Target, a DUF4258 domain-containing protein from Mollicutes: MSYYYKPSMGYSVHALQRAKERLKLQDKQDWEVKEAIKNHIFNSTKTFKINGMLYLSASNTNIFFVINESSNTLVTVTLVSAEKQLRLMGGW

Starting nanobody: QLQLVESGGGLVQAGGSMRLSCAASGSIFVLFHGWHRQAPGKQRELVAAIILSVTQYDDSVKGRFTISRDNTKNTVYLQMNSLKVEDTAVYYCARGLKRNSKRYYWGQGTQVTVSS

Here is the predicted structure of the unmutated complex.
């Protein structure tokens, strides 16, 4: 018999508020917002890592989830222009 | 690069349970962790996938299979319950940068045989 733990993603209050704003989900309950976030993460098409933070696009958009991998926590949701994305990915 | 080793396969009776493990060695950034299976004469198909803590499953295994990660051991598991003869296949773990990456890293596969 082996033990393992499947951690759930954490969401700060700030991150949920940003997700509602950026994804236009202000009229949704938190559980609906979290489900939308999960679906966008699974369909993410763009990713990069900066200073220990993981950036994942919400599906194929310029909206990015900023995730602390070590704590498995969504920290914020931000817009990253296509030009800035190219510079950030090219600096890897 | 990245080397993947599956373990935990074997023979089990229908209705039984089995846990597969996929240990990784090497250092490369990956986000997509998946389990695929290939039955004789069939195409390899994705069975379960996890990105961070977000999971998705093929409809044929929902409610019976659970994918999980242990980051401290760089290991991904597939817990298979209520096994059916139709689950008989070679199971492969795969890892890549994201879903639908052109380059995946694959394990050698482990045989799972479910007898009635």
């Amino acid at each position: 018999m082996s033990y393992y733990y499947k951690p759930s993603m954490g969401y700060s209050v700030h991150a949920l508020q940003r997700a509602k704003e950026r994804l236009k989900l202000q009229d949704k309950q938190d559980w609906e917002v979290k489900e939308a976030i999960k679906n966008h993460i699974f369909n993410s098409t763009k990713t990069f890592k900066i200073n220990g933070m993981l950036y994942l696009s919400a599906s194929n958009t310029n909206i990015f989830f900023v995730i602390n991998e070590s704590s498995n926590t969504l920290v914020t949701v931000t817009l990253v222009s296509a030009e800035k994305q190219l510079r950030l990915m090219g600096g890897w | 690069q990245l080397q993947l080793v599956e373990s935990g396969g074997g023979l089990v009776q229908a209705g039984g349970s089995m846990r597969l493990s996929c240990a990784a060695s090497g250092s490369i950034f990956v986000l997509f962790h998946g389990w695929h299976r290939q039955a004789p004469g069939k195409q390899r198909e994705l069975v379960a996938a996890i990105i961070l803590s977000v999971t998705q499953y093929d409809d044929s295994v929902k409610g019976r299979f659970t994918i999980s990660r242990d980051n401290t051991k760089n290991t991904v598991y597939l817990q298979m319950n209520s096994l059916k003869v139709e689950d008989t296949a070679v199971y492969y773990c795969a890892r890549g940068l994201k879903r639908n990456s052109k380059r995946y890293y694959w394990g050698q596969g482990t045989q799972v045989t479910v007898s009635s």

The site combines the target's helical K38 and F42 with T47, K49, L54, L56 and I67 on its strands and M9 in a loop. At the start, the binder's CDR1 lies against the strands, CDR2 reaches from M9 to the helix, and CDR3 meets F42, T45 and T47. Residues are numbered sequentially along each chain, not by an antibody scheme. All structures and binding effects here are computed, and none has been checked by experiment. Each mutant is made from the best design so far, called the baseline, and compared with it.

What does L31->D do in CDR1?

It makes a far poorer predicted binder and is dropped. L31 rests against the target's T47, L54 and L56, whereas the aspartate mutant cannot be placed reliably on the target. Burying a charge beside these leucines is probably too costly.

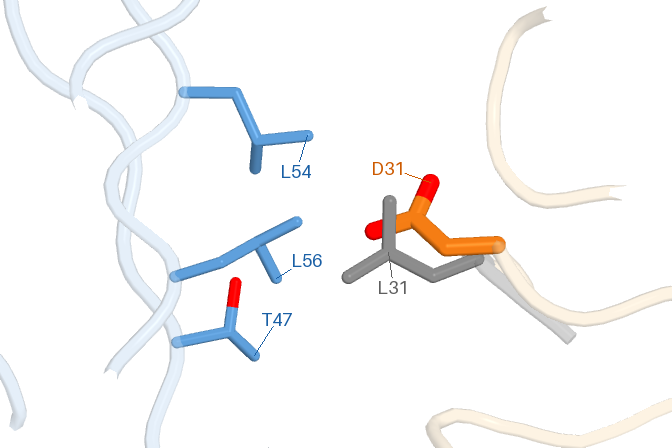
L31->D beside target T47, L54 and L56, with the old side chain in gray, the new one in orange and target residues in blue. Each close-up shows one of several predicted models, with close polar atoms joined by dashes; the text counts only contacts that most of the models share.

How does Y57->D in CDR2 fare?

Predicted binding is about the same, so the baseline stays. Neither side chain keeps a steady hold on the target, which may be why a charge is tolerated here.

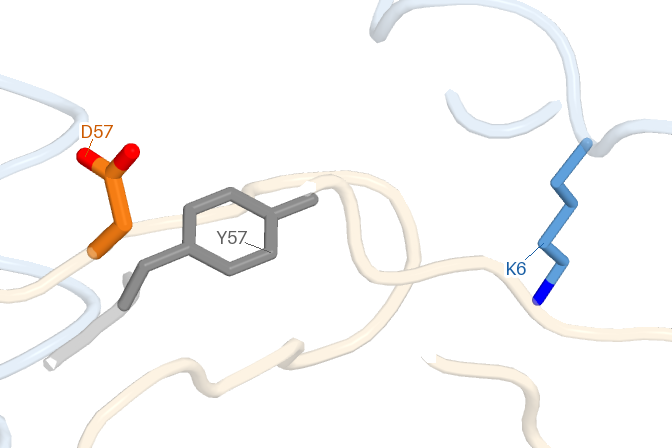
Y57->D, shown with target K6.

What comes of L52->V, also in CDR2?

This mutant is a better predicted binder and becomes the baseline. Leucine touched the target's M9, L54 and I67, while valine sits against L54, L56 and I67. Binder F29 gains target F48, binder I51 gains target L56, and binder L97 trades packing on target T47 for a backbone hydrogen bond. The shorter hydrophobic side chain seems to let the neighboring loops settle differently.

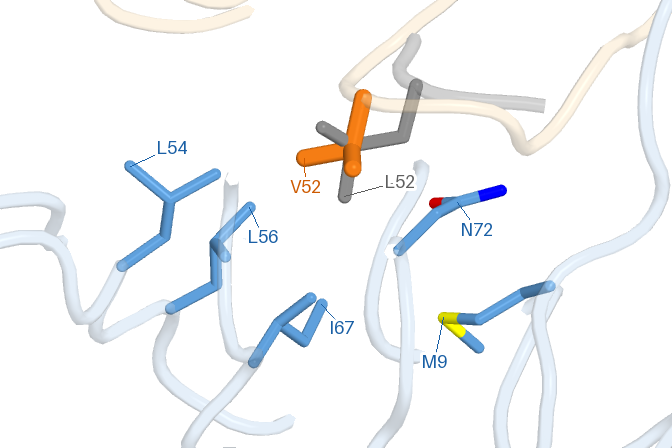
L52->V among target M9, L54, L56 and I67.

What if T55->E in CDR2 comes with L97->F in CDR3?

The result is a far poorer predicted binder, and neither edit is kept. Glutamate loses the hydrogen bond and packing that T55 had with target K6. Phenylalanine lies against target T47 and W92, without the backbone hydrogen bond to T47. Despite gains elsewhere, binder I51 and V52 both lose target L56. Either edit could be responsible.

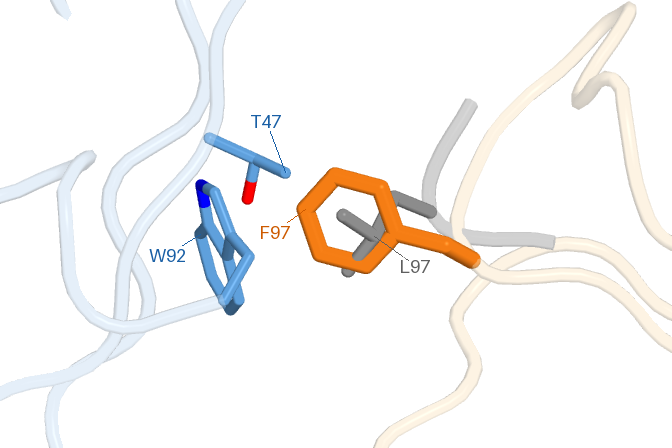
L97->F with target T47 and W92.

How about L31->V in CDR1?

Valine gives a better predicted binder and is carried forward. It keeps target T47 and L56 but lets go of L54. Binder F29 gains target T47 and binder R99 hydrogen-bonds to target N43, although CDR2 loses some packing on the target's leucines. A compact nonpolar residue may fit this patch more easily than leucine, without the burial cost of aspartate.

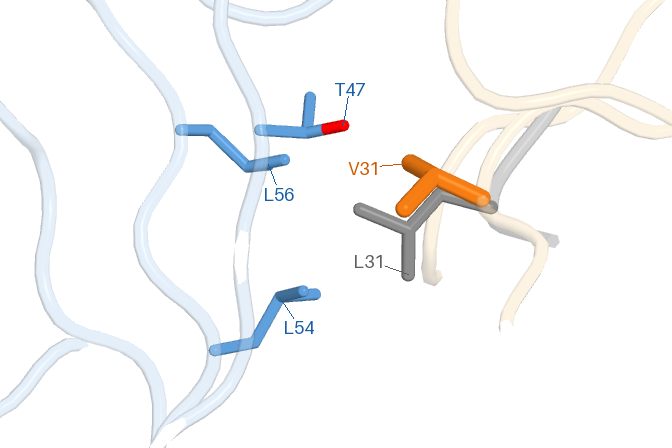
L31->V with target T47, L54 and L56.

Where do V31->Y in CDR1 and L97->H in CDR3 lead?

They lead to a far poorer predicted binder, so the baseline holds. V31 had touched target T47 and L56, and the L97 backbone had hydrogen-bonded to T47; now no dependable binding arrangement emerges. Tyrosine may crowd the patch, but its effect cannot be separated from the histidine's.

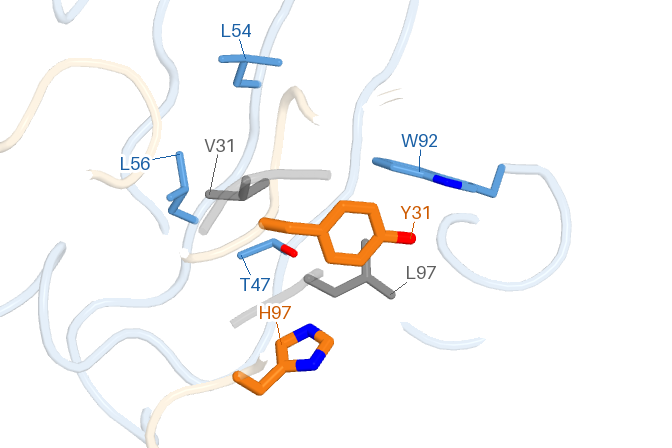
V31->Y and L97->H with target T47, L54, L56 and W92.

And V31->M in CDR1 with T55->W in CDR2?

This is also a far poorer predicted binder and is set aside. In the baseline, V31 meets target T47 and L56, while T55 no longer has a steady partner. The mutant's placement is too uncertain to assign contacts, though added bulk at either position is a plausible cause.

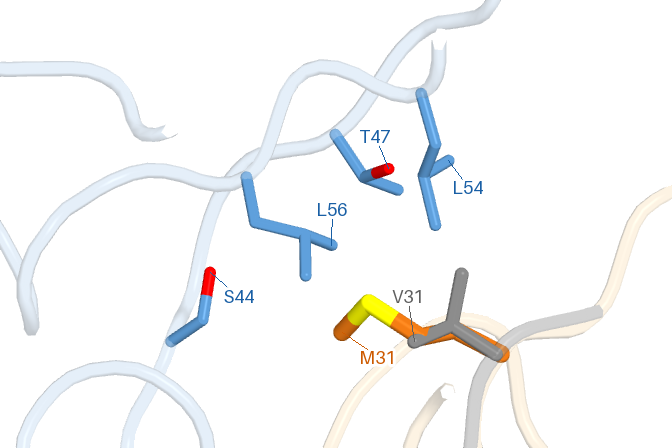
V31->M with target S44, T47, L54 and L56.

What happens when CDR2 takes both I51->Y and V54->W?

The nanobody becomes a far poorer predicted binder, and both edits are discarded. Binder I51 had rested on target I41 and F42, and binder V54 on target K38 and I41. With the aromatic replacements, no convincing complex forms in the model, perhaps because there is too little room against the helix.

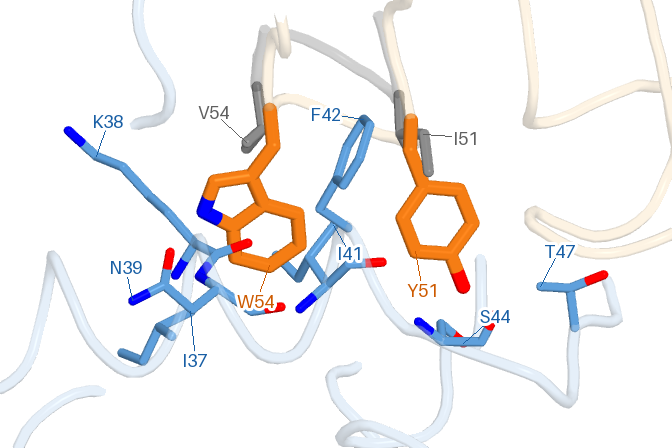
I51->Y and V54->W laid onto the earlier design's pose, with target K38, I41 and F42.

Does it matter if F29->Y in CDR1 joins V54->P in CDR2?

Yes, the pair yields a far poorer predicted binder and is not retained. F29 had covered target T47, F48, K49 and L54, and V54 had met target K38 and I41, but the mutant has no trustworthy position. The hydroxyl might be awkward to bury, or proline might distort CDR2.

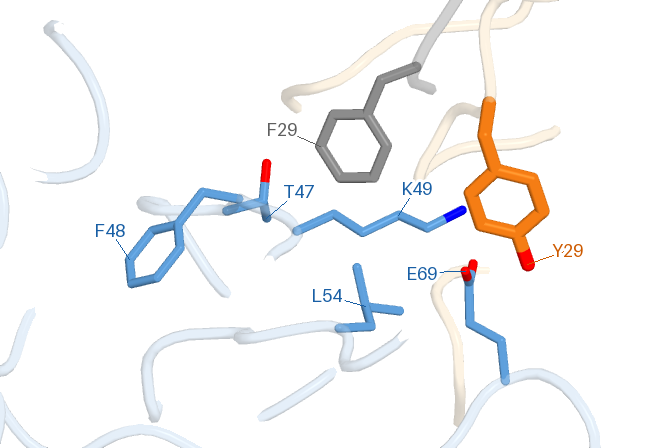
F29->Y laid onto the earlier design's pose, with target T47, F48, K49 and L54.

What is the effect of I51->V alone in CDR2?

It is a comparable predicted binder, and isoleucine stays. Valine still reaches target I41 and F42, suggesting that the extra carbon matters little. Binder V52 regains target L54 and L56, while binder V31 loses L56.

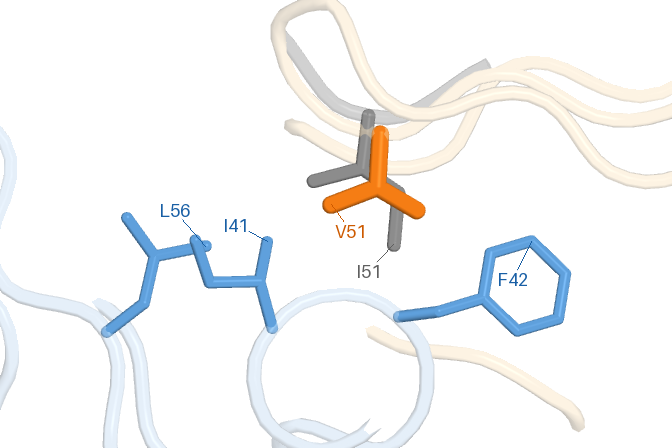
I51->V with target I41, F42 and L56.

How do F29->Q in CDR1 and S53->F in CDR2 turn out?

A far poorer predicted binder results, leaving the baseline unchanged. Glutamine only grazes target F48 and K49, where the ring had packed broadly. At binder position 53, a hydrogen bond to the target's M9 backbone gives way to packing on N72. Binder R99 also loses its bond to target N43. Any of these losses could contribute.

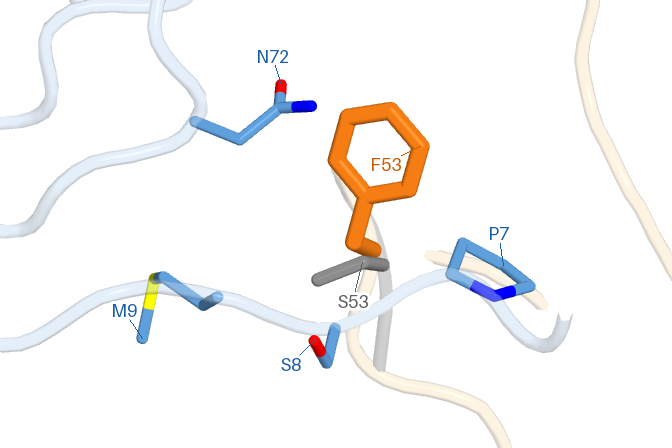
S53->F with target P7, S8, M9 and N72.

Does K98->R in CDR3 make a difference?

Predicted binding hardly moves, and the edit is not adopted. Both long, positively charged side chains lie against target T45, so they appear interchangeable, even though binder R99 loses its hydrogen bond to target N43.

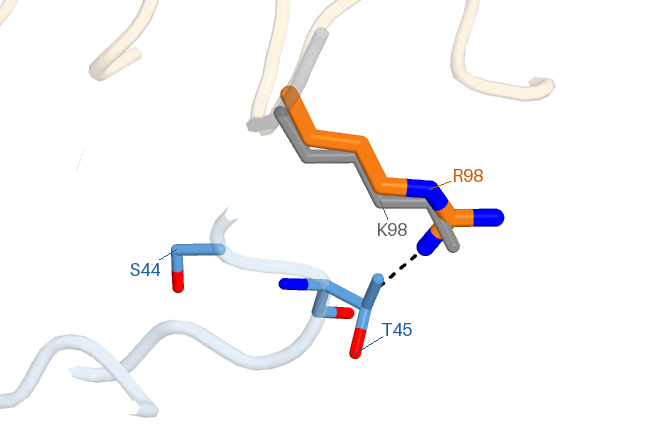
K98->R with target S44 and T45.

What about V54->I in CDR2 together with K98->T in CDR3?

Together they make a better predicted binder, which becomes the baseline. Valine had touched target K38 and I41; isoleucine touches M9, K38 and F42. Threonine keeps target T45 and adds S44. Binder V31 regains target L54 and binder L97 packs against target T47, while binder R99 loses target F42 and N43. A closer fit around the helix is plausible, but neither edit can be credited alone.

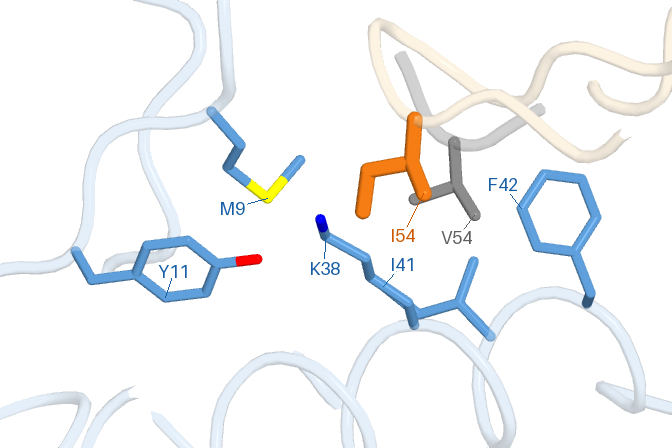
V54->I with target M9, K38, I41 and F42.

How does the design respond to F29->D in CDR1?

It is a poorer predicted binder, so phenylalanine stays. Aspartate forms a salt bridge with target K49 but gives up the ring's packing across T47, F48, K49 and L54. The charge pair apparently cannot replace that buried surface.

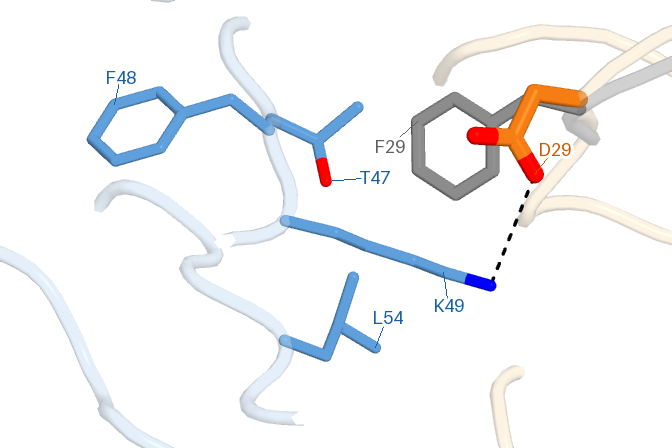
F29->D with target T47, F48, K49 and L54.

What follows from T55->Y in CDR2?

Tyrosine makes a poorer predicted binder and is left out. Threonine only brushed target F42, whereas the ring leans on target K6. Meanwhile binder V31, V52 and I54 lose target L56, M9 and F42, respectively. Accommodating the ring may shift the binder away from its hydrophobic contacts.

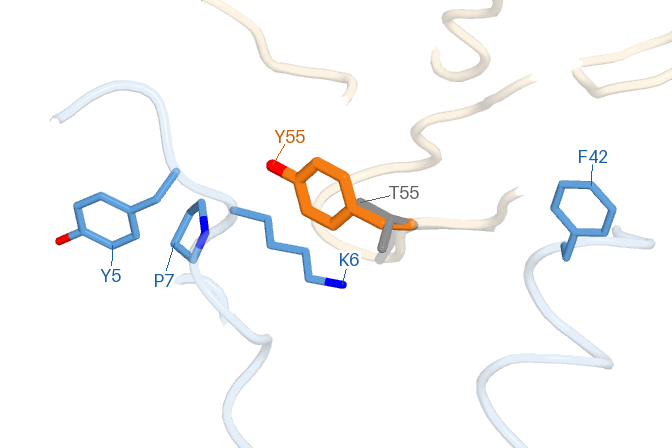
T55->Y with target Y5, K6, P7 and F42.

What do Q56->R in CDR2 and G96->A in CDR3 bring?

The mutant is a better predicted binder, and both edits are kept. Arginine preserves glutamine's packing on target F42 and adds a hydrogen bond to N39. Binder R99 returns to target F42, also bonding to its backbone, and binder I54 moves from target F42 to I41. Position 96 has no steady contact before or after. Alanine might stiffen CDR3, but the share of each edit is unknown.

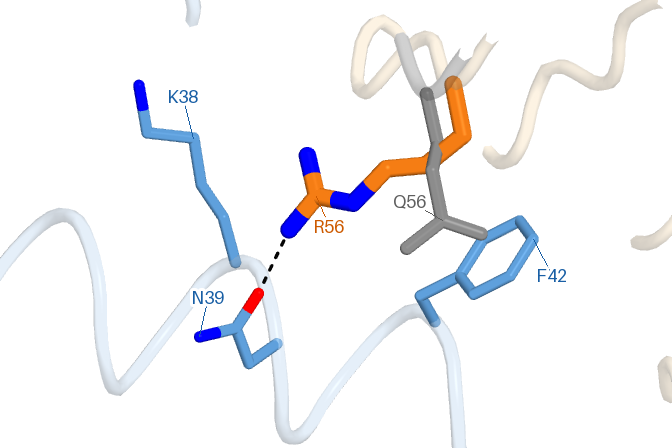
Q56->R with target K38, N39 and F42.

Which design is best overall?

It carries L31->V, L52->V, V54->I, Q56->R, G96->A and K98->T. It is a far better predicted binder than the start, with a confidently modeled interface.

Its sequence: QLQLVESGGGLVQAGGSMRLSCAASGSIFVVFHGWHRQAPGKQRELVAAIIVSITRYDDSVKGRFTISRDNTKNTVYLQMNSLKVEDTAVYYCARALTRNSKRYYWGQGTQVTVSS

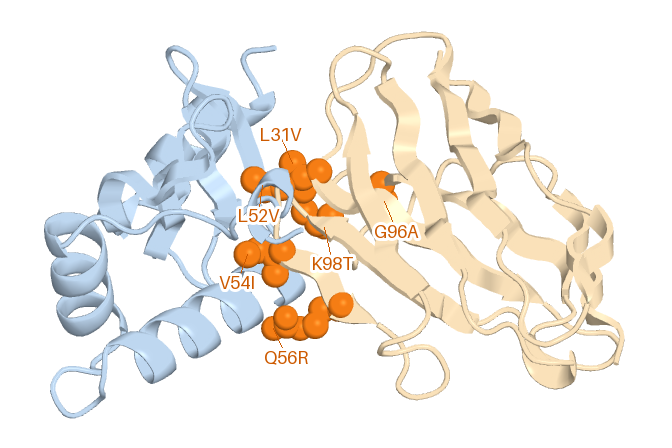
The whole final complex, with the target in pale blue, the binder in pale orange and side chains that differ from the start as orange spheres.

What does this target want from a binder?

On the target's strands, the predictions favor a phenylalanine ring at binder position 29 over T47, F48, K49 and L54, and compact valines at 31 and 52 against the patch formed by L54, L56, I67 and nearby M9. Against the target's helical K38, I41 and F42, they favor branched aliphatic residues at binder positions 51 and 54. Polar residues complete the modeled interface: binder S53 bonds to target N72, binder R56 and R99 pack on target F42 while bonding to N39 and N43, and binder T98 meets target S44 and T45.

The predictions argue against aspartate at binder positions 29 or 31, even where it offers a salt bridge, and against tyrosine at 55. Rings at 31, 51, 53, 54 and 97 also look risky, though that evidence comes only from paired edits.